User: The target is ribosome-binding factor A from a Chloroflexota bacterium.

Target sequence: MSYRPQKIAAQLARELGQILAHEVSDPRLQQLIITRVTVSGDLKHARVLYGAPGSMADGQRLQATVSNAAGFLRHRVGQVMRIKLVPILDFRPDRGYWEGMDTVELLAQLESDAEPGDG

Starting minibinder: MEEEFKELIKEARELGLYRLAEVVEEFYEYVKEHEEEEDEYDRRFIRLIRLGMRKFPPEEREERLEKFALVLLRIIEFNGYKEYFKILSR

Co-folded model of the target and the binder:
């Protein structure tokens, strides 16, 4: 199997998304959106960037909650991916997610303002 | 949808928005895998990018539009089409 950090990071992102949606009971964690995973060259650490519904401040408040679940998430990832050395997971809110979603909202507003009959 | 995406990518390149064009190319690879009934969401995606090309100041537009396209791409890639459809149905 491949040991390249990028392949591990992509699979980790997908598996974490599935585990958060289906295997945790806290609905706030079920709503987390994994947006990026980077794995260190020695494969010992993974930075996991996430977004969430609501504001960036709402997402920042979830950091402690998801970090408290990190041990469970790490254990489940190890089982699903069948890897012996599972990276330590460092969850961080992804500013890029909220900046992207802000642009979604801005463009939707500009589109609405340009509708026919608006004058 | 293939011709509409090709035209959008060409438009982005003509404006020098090369990073945006790369993201849209990757986005199209995911889009062609869903059912045709959901094409309305992709048409809105294209419409919104074109709107941003017109409305955003030239010094800001690539960064803003790249973030817009990339967040939706990451949502599809790691979280599925249903979340993308939900965002674009608002």
């Amino acid at each position: 199997m491949s040991y390249r950090p990028q392949k591990i990071a992509a699979q980790l992102a997908r598996e974490l998304g599935q585990i958060l949606a289906h295997e945790v009971s806290d609905p706030r964690l079920q709503q987390l959106i994994i947006t990026r995973v980077t794995v260190s060259g020695d494969l010992k650490h993974a930075r996991v960037l996430y977004g969430a519904p609501g504001s960036m401040a709402d997402g920042q408040r979830l950091q402690a909650t998801v970090s408290n679940a990190a041990g469970f998430l790490r254990h489940r990832v190890g089982q699903v991916m069948r890897i012996k050395l599972v990276p330590i997971l460092d969850f961080r809110p992804d500013r890029g997610y909220w900046e992207g979603m802000d642009t979604v909202e801005l463009l939707a507003q500009l589109e609405s303002d340009a509708e026919p009959g608006d004058g | 949808m293939e011709e509409e995406f090709k035209e959008l990518i060409k438009e982005a390149r003509e404006l020098g928005l090369y990073r945006l064009a790369e993201v849209v190319e990757e986005f199209y690879e995911y889009v062609k895998e869903h059912e045709e009934e959901e094409d309305e969401y992709d048409r809105r995606f294209i419409r919104l990018i074109r709107l941003g090309m017109r409305k955003f100041p030239p010094e800001e537009r690539e960064e803003r539009l790249e973030k817009f396209a990339l967040v939706l791409l990451r949502i599809i890639e790691f979280n599925g089409y249903k979340e993308y459809f939900k965002i674009l149905s608002r």

All structures and binding effects here are computed predictions, not measurements.

What happens with L to V at position 48, L to F at 51, K to H at 67 and F to Y at 68?

Model: This mutant is predicted to bind far worse. In the parent, the starting design, L48 and L51 on helix 3 cover target L107, L110 and E111. On helix 4, K67 pairs with target E99, and F68 lies against target T103, V104 and L107. The mutant has no reliable pose, so the damage cannot be traced.

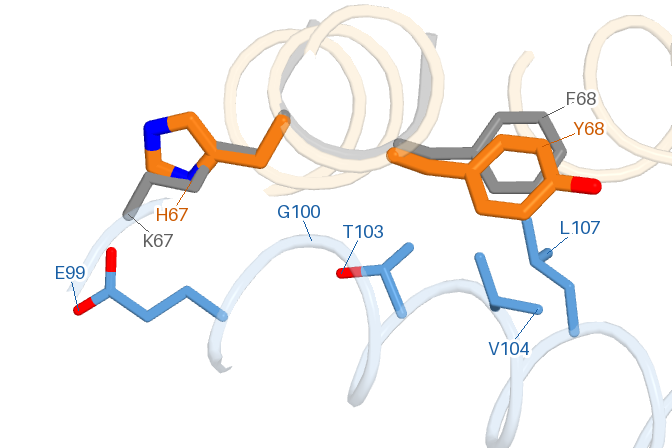
F to Y at 68 and K to H at 67, overlaid on the parent's pose, with old side chains gray, new ones orange, and target E99, T103, V104 and L107 blue. In every panel, a dashed line is a polar contact in that particular model; the discussion ignores those that don't recur across predictions.

User: What about L to F at 51, K to N at 67, V to Y at 71 and N to F at 79?

Model: Computed binding is about unchanged. F51 extends to target A114, Y71 adds target V104, and N67 swaps the salt bridge with target E99 for a hydrogen bond. F79 loses the hydrogen bond to the target's I34 backbone. Gains and losses may cancel, and the parent stays.

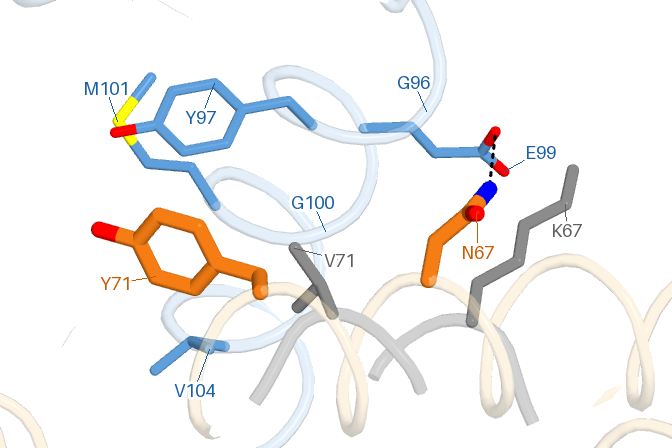
V to Y at 71 and K to N at 67, with target G96, Y97, E99 and V104.

User: And V to A at 71 alone?

Model: It is predicted to bind more weakly. V71 nestles against target Y97, G100 and M101, whereas alanine only grazes the area, probably too short to fill it.

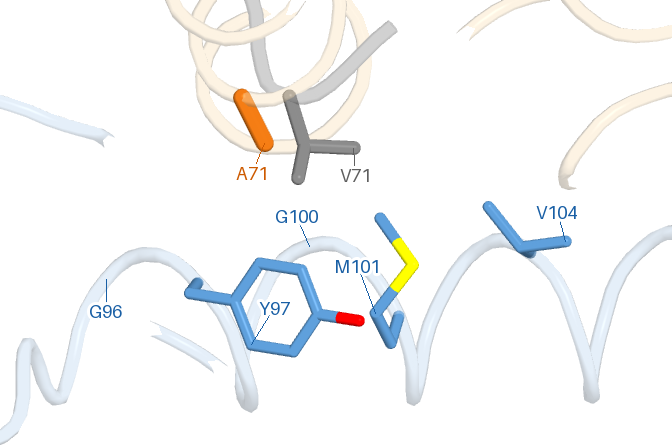
V to A at 71, with target Y97, G100 and M101.

User: How about R to Q at 64 with F to Y at 78?

Model: The pair is predicted to bind better and becomes the parent. On helix 4, R64 only brushes the target, while Q64 hydrogen-bonds to target T103. Y78 keeps the ring's contact with target A13 and T35 and adds I34 and R36, a partly polar patch that may suit tyrosine. Either edit could be responsible.

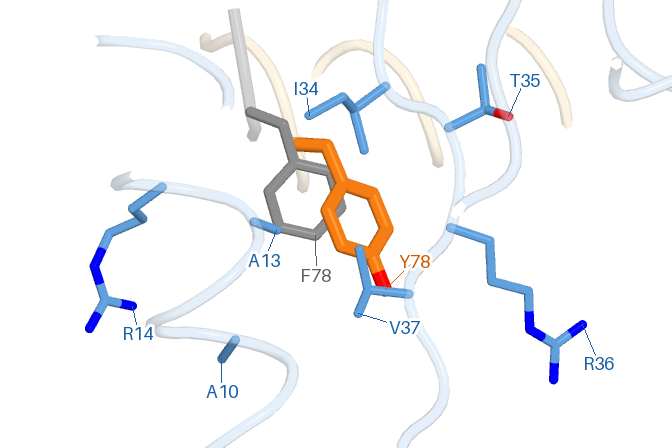
F to Y at 78, with target A13, I34, T35 and R36.

User: What about L to K at 48, Q to T at 64, V to Y at 71 and I to K at 87?

Model: The calculation strongly disfavors this mutant and finds no dependable pose. Lysines replace nonpolar side chains that touch target L107 and M101. Burying charge there is plausibly costly, though no edit is isolated.

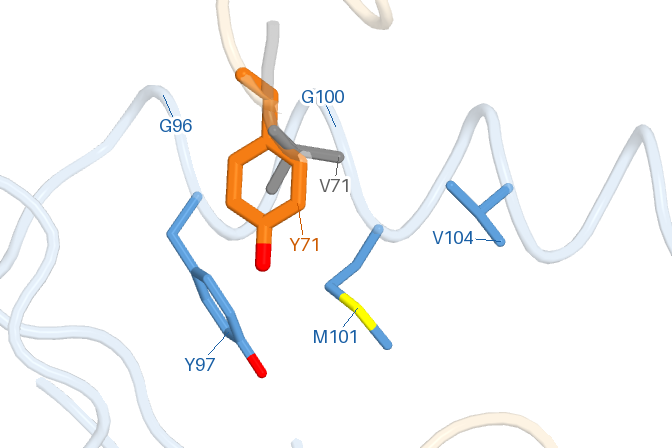
V to Y at 71, with target Y97, G100, M101 and V104.

User: And V to T at 71?

Model: Computed binding goes down. T71 keeps target G100 but loses Y97 and M101. Threonine is about valine's size, so its hydroxyl probably suits this nonpolar patch less than a methyl does.

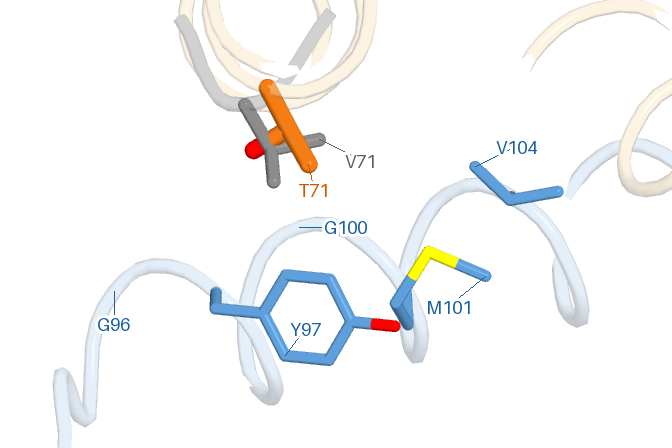
V to T at 71, with target Y97, G100 and M101.

User: What does V to A at 71 do in this parent?

Model: It is again predicted to bind worse. A71 reaches target G100 but not Y97 or M101, supporting a need for nonpolar bulk.

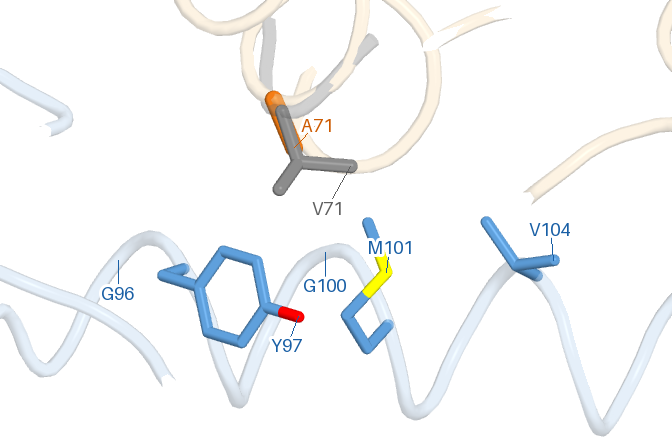
V to A at 71, beside target Y97, G100 and M101.

User: And L to I at 51?

Model: Predicted binding hardly moves. Isoleucine, similarly sized and nonpolar, meets target L110 and E111 just as leucine does. The parent stays.

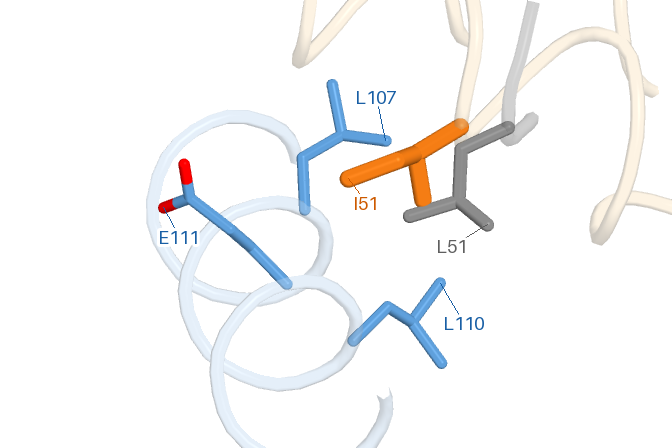
L to I at 51, with target L107, L110 and E111.

User: What about L to I at 51, Q to R at 64, I to V at 75 and E to A at 83?

Model: This mutant is predicted to bind more tightly and becomes the parent. I51 keeps leucine's contacts, and the restored R64 gives up the hydrogen bond to target T103. Position 75 shifts from skimming target Y97 and M101 to resting against I33, while 83, on helix 5, loses its faint touch on I33. Binder E77 gains a salt bridge with target R14, and binder N79 settles against target I33 and I34. Closer seating at this end may explain the gain, but no single edit earns the credit.

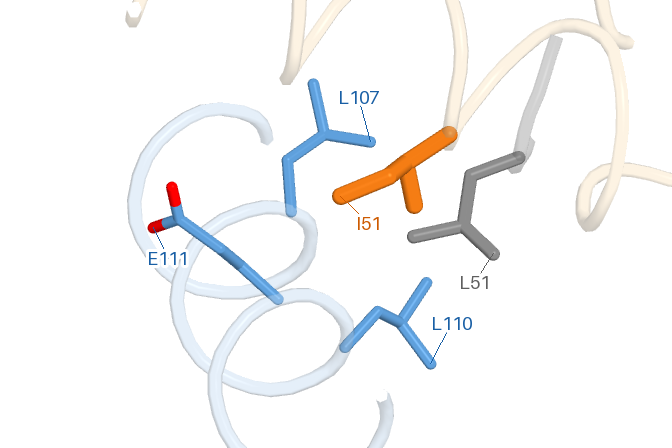
L to I at 51, beside target L107, L110 and E111.

User: And F to V at 85?

Model: The calculation is essentially indifferent, so F85 stays. Neither residue makes lasting contact with the target. Binder E77 loses its bridge to target R14, suggesting that pairing is dispensable.

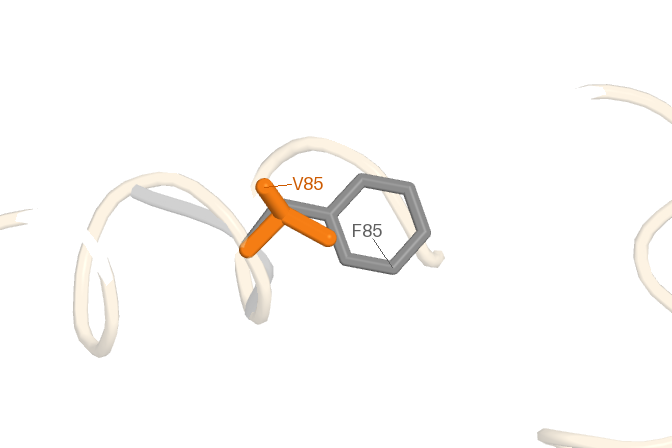
F to V at 85, with no target residue close enough to draw.

User: How about R to N at 64, L to Y at 65, K to R at 67 and F to Y at 68?

Model: It is much less likely to bind, by the model, and has no trustworthy pose. In the parent, L65 and F68 face target L107. Larger, more polar tyrosines may fit poorly there, but the cause is unresolved.

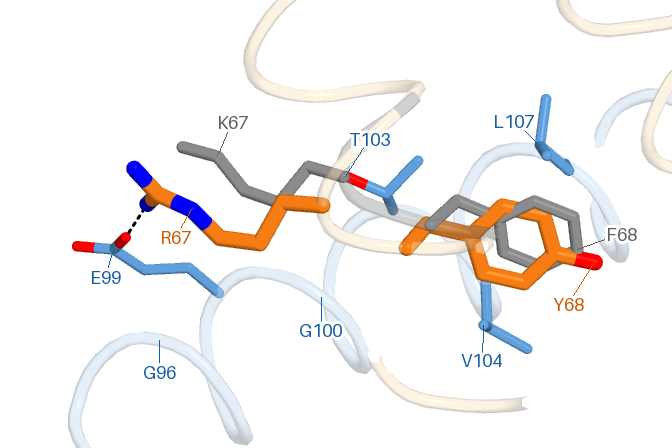
F to Y at 68 and K to R at 67, with target E99, T103, V104 and L107.

User: And F to M at 68?

Model: Computed binding goes up, making this the parent. M68 touches target T103, V104 and L107 just as F68 does, and binder I51 now reaches target L107. Flexible methionine may fit this helical surface more closely than a rigid ring.

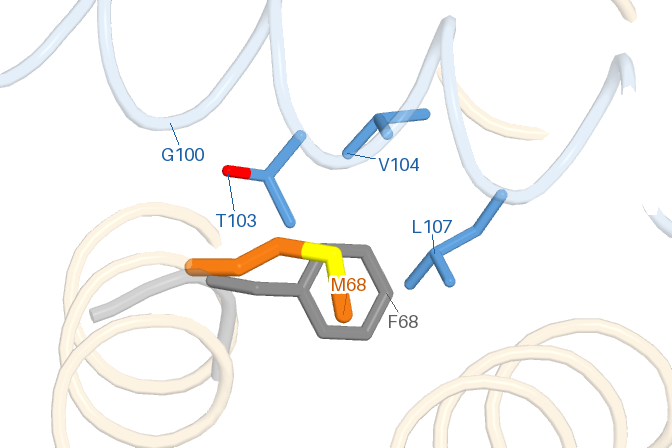
F to M at 68, with target T103, V104 and L107.

User: What about R to M at 44, R to Q at 47, K to Q at 55 and L to F at 72?

Model: This mutant is predicted to bind far more weakly. R44 and R47, on helix 3, form salt bridges with target E111; M44 loses contact, and Q47 touches it without a charge. Q55 still meets target L110, and F72 leans on target V104. Lost charge pairing is a likely, unisolated cause.

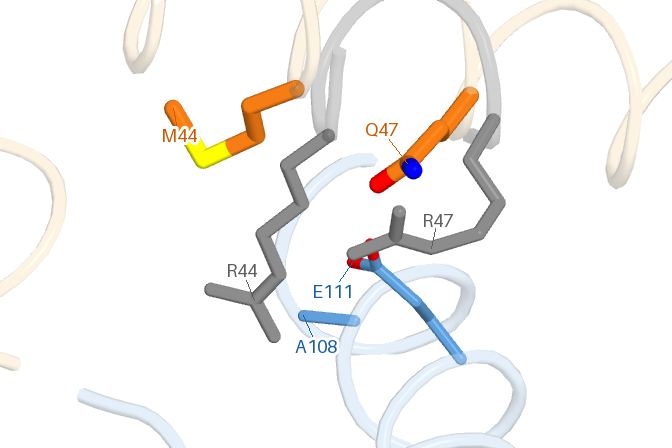
R to Q at 47 and R to M at 44, with target A108 and E111.

User: And L to K at 72?

Model: It is strongly disfavored by the calculation. L72 only skims target M101 and V104, and K72 has no stable contact. So small a contact loss hardly explains the drop; leucine may support the binder's own fold.

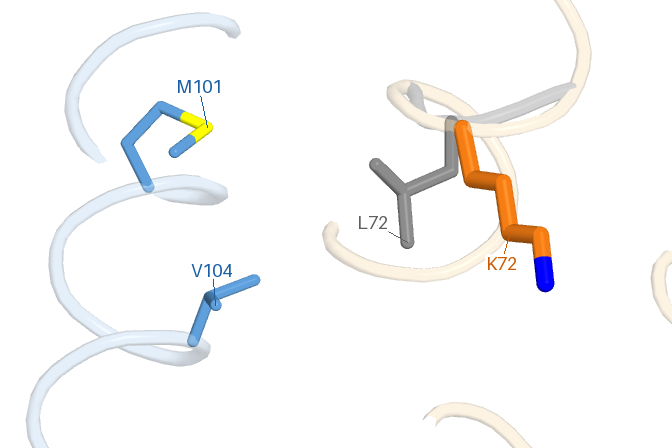
L to K at 72, with target M101 and V104.

User: What about R to K at 47?

Model: Predicted binding stays about level, and R47 remains. Lysine preserves the salt bridge with target E111, suggesting either positive side chain serves.

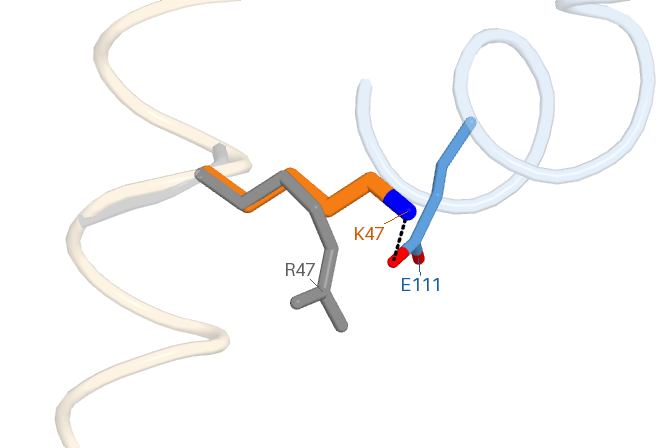
R to K at 47, with target E111.

User: And R to F at 64 with N to L at 79?

Model: Computed binding falls sharply. F64, like arginine, hardly reaches the target. L79 keeps target I33 but cannot hydrogen-bond to the I34 backbone, and binder Y78 loses target T35. The missing bond may matter, although the earlier mutant containing F79 loses it without an overall penalty.

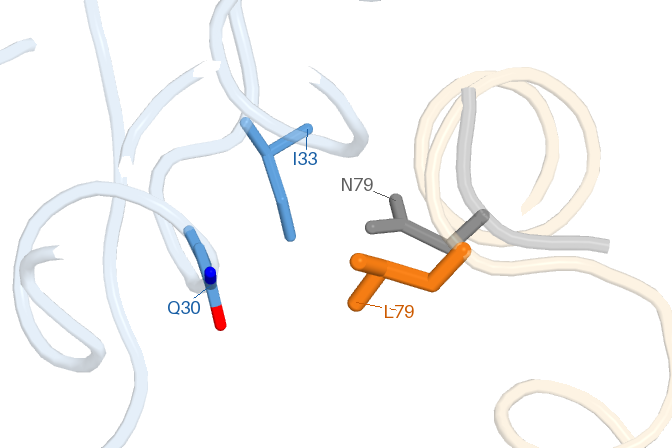
N to L at 79, with the parent overlaid on the new pose, beside target Q30 and I33.

User: How about M to Y at 68, L to I at 72, R to Y at 74 and N to W at 79?

Model: The mutant is predicted to bind much worse. Y68 keeps methionine's contacts, and Y74 gains a hydrogen bond to the target's T35 backbone. However, I72 loses touch with the target, W79 loses target I34, and binder V75 leaves target I33. Bulky rings may unseat this end, though the blame cannot be divided.

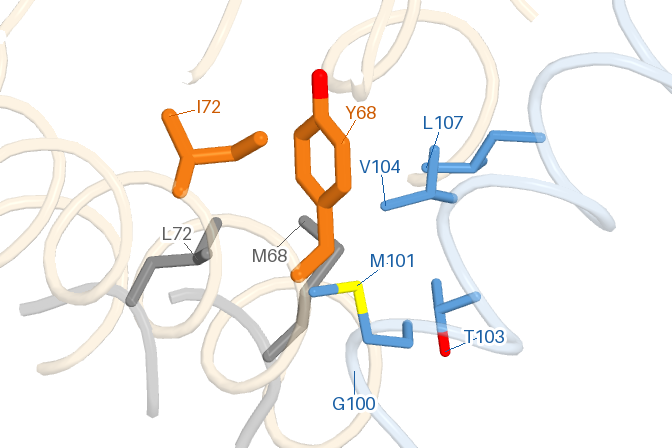
M to Y at 68 and L to I at 72, with target M101, T103, V104 and L107.

User: What about R to L at 44, L to H at 48, R to L at 64 and V to F at 75?

Model: Binding is far less likely, by the model, and no credible pose emerges. The edits remove a charge partner of target E111, put a polar ring where leucine meets target L107, and enlarge the residue facing target I33. Any could contribute.

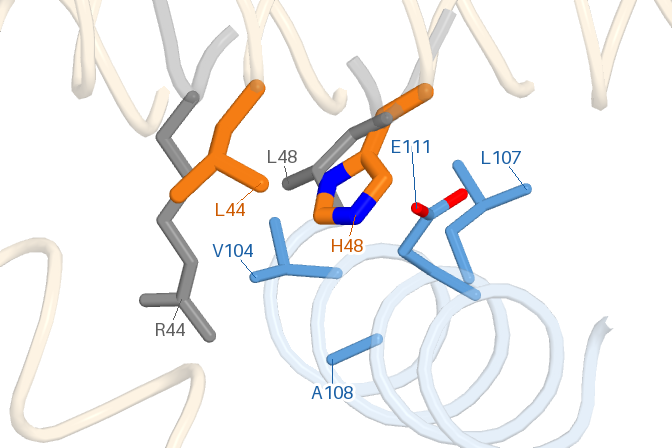
L to H at 48 and R to L at 44, with target L107 and E111.

User: And I to K at 51?

Model: It is predicted to bind worse, so the parent stays. K51 retains contact with target L107, L110 and E111 and adds a hydrogen bond to the L107 backbone. But binder R44 loses its salt bridge to target E111, and binder L48 loses contact there too, so the new charge may disturb its neighbors.

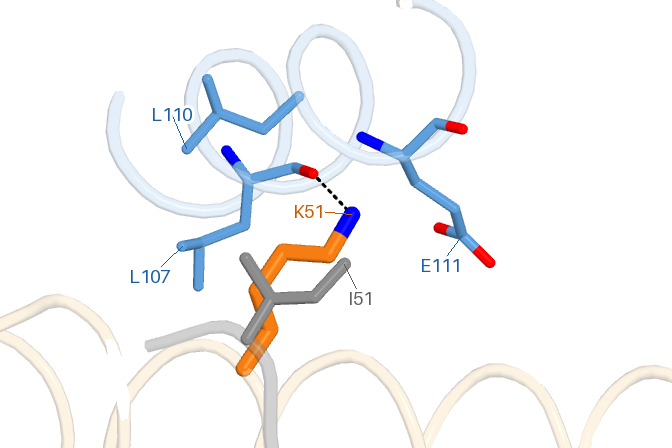
I to K at 51, with target L107, L110 and E111.

User: Which design is best overall, and what does this target want?

Model: The mutant that introduces M68 is best, predicted to bind far better than the start, with a confidently modelled interface. It carries L to I at 51, F to M at 68, I to V at 75, F to Y at 78 and E to A at 83.

Final sequence: MEEEFKELIKEARELGLYRLAEVVEEFYEYVKEHEEEEDEYDRRFIRLIRIGMRKFPPEEREERLEKMALVLLRVIEYNGYKAYFKILSR

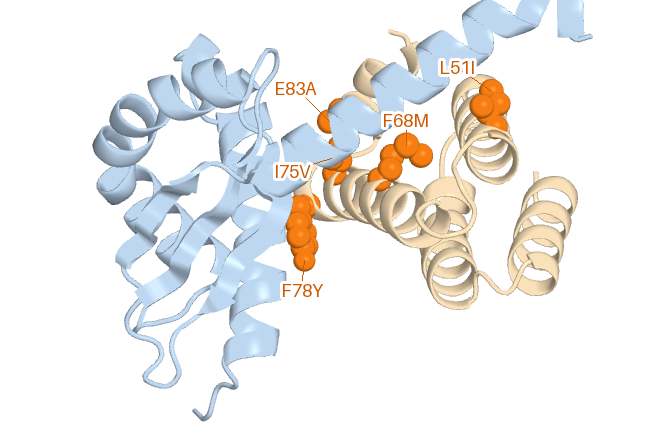
The final complex, with the target pale blue, the binder pale orange and side chains that differ from the start as orange spheres.

The predictions favor nonpolar cover for the target helix from Y97 to L110: binder L48, leucine or isoleucine at 51, F56, V71, I87, and methionine over phenylalanine at 68. They favor positive side chains at binder 44 and 47 beside target E111. Around target A13 and I33 to T35, the best design uses V75, Y78 and the backbone hydrogen bond from N79, though none is tested alone.

The predictions disfavor lysine at binder 51 or 72, and alanine or threonine at 71. Tyrosine at 68 and replacements of L48 or R44 appear only in mutants with much weaker computed binding, always alongside other edits, so they are suspects to avoid rather than established causes.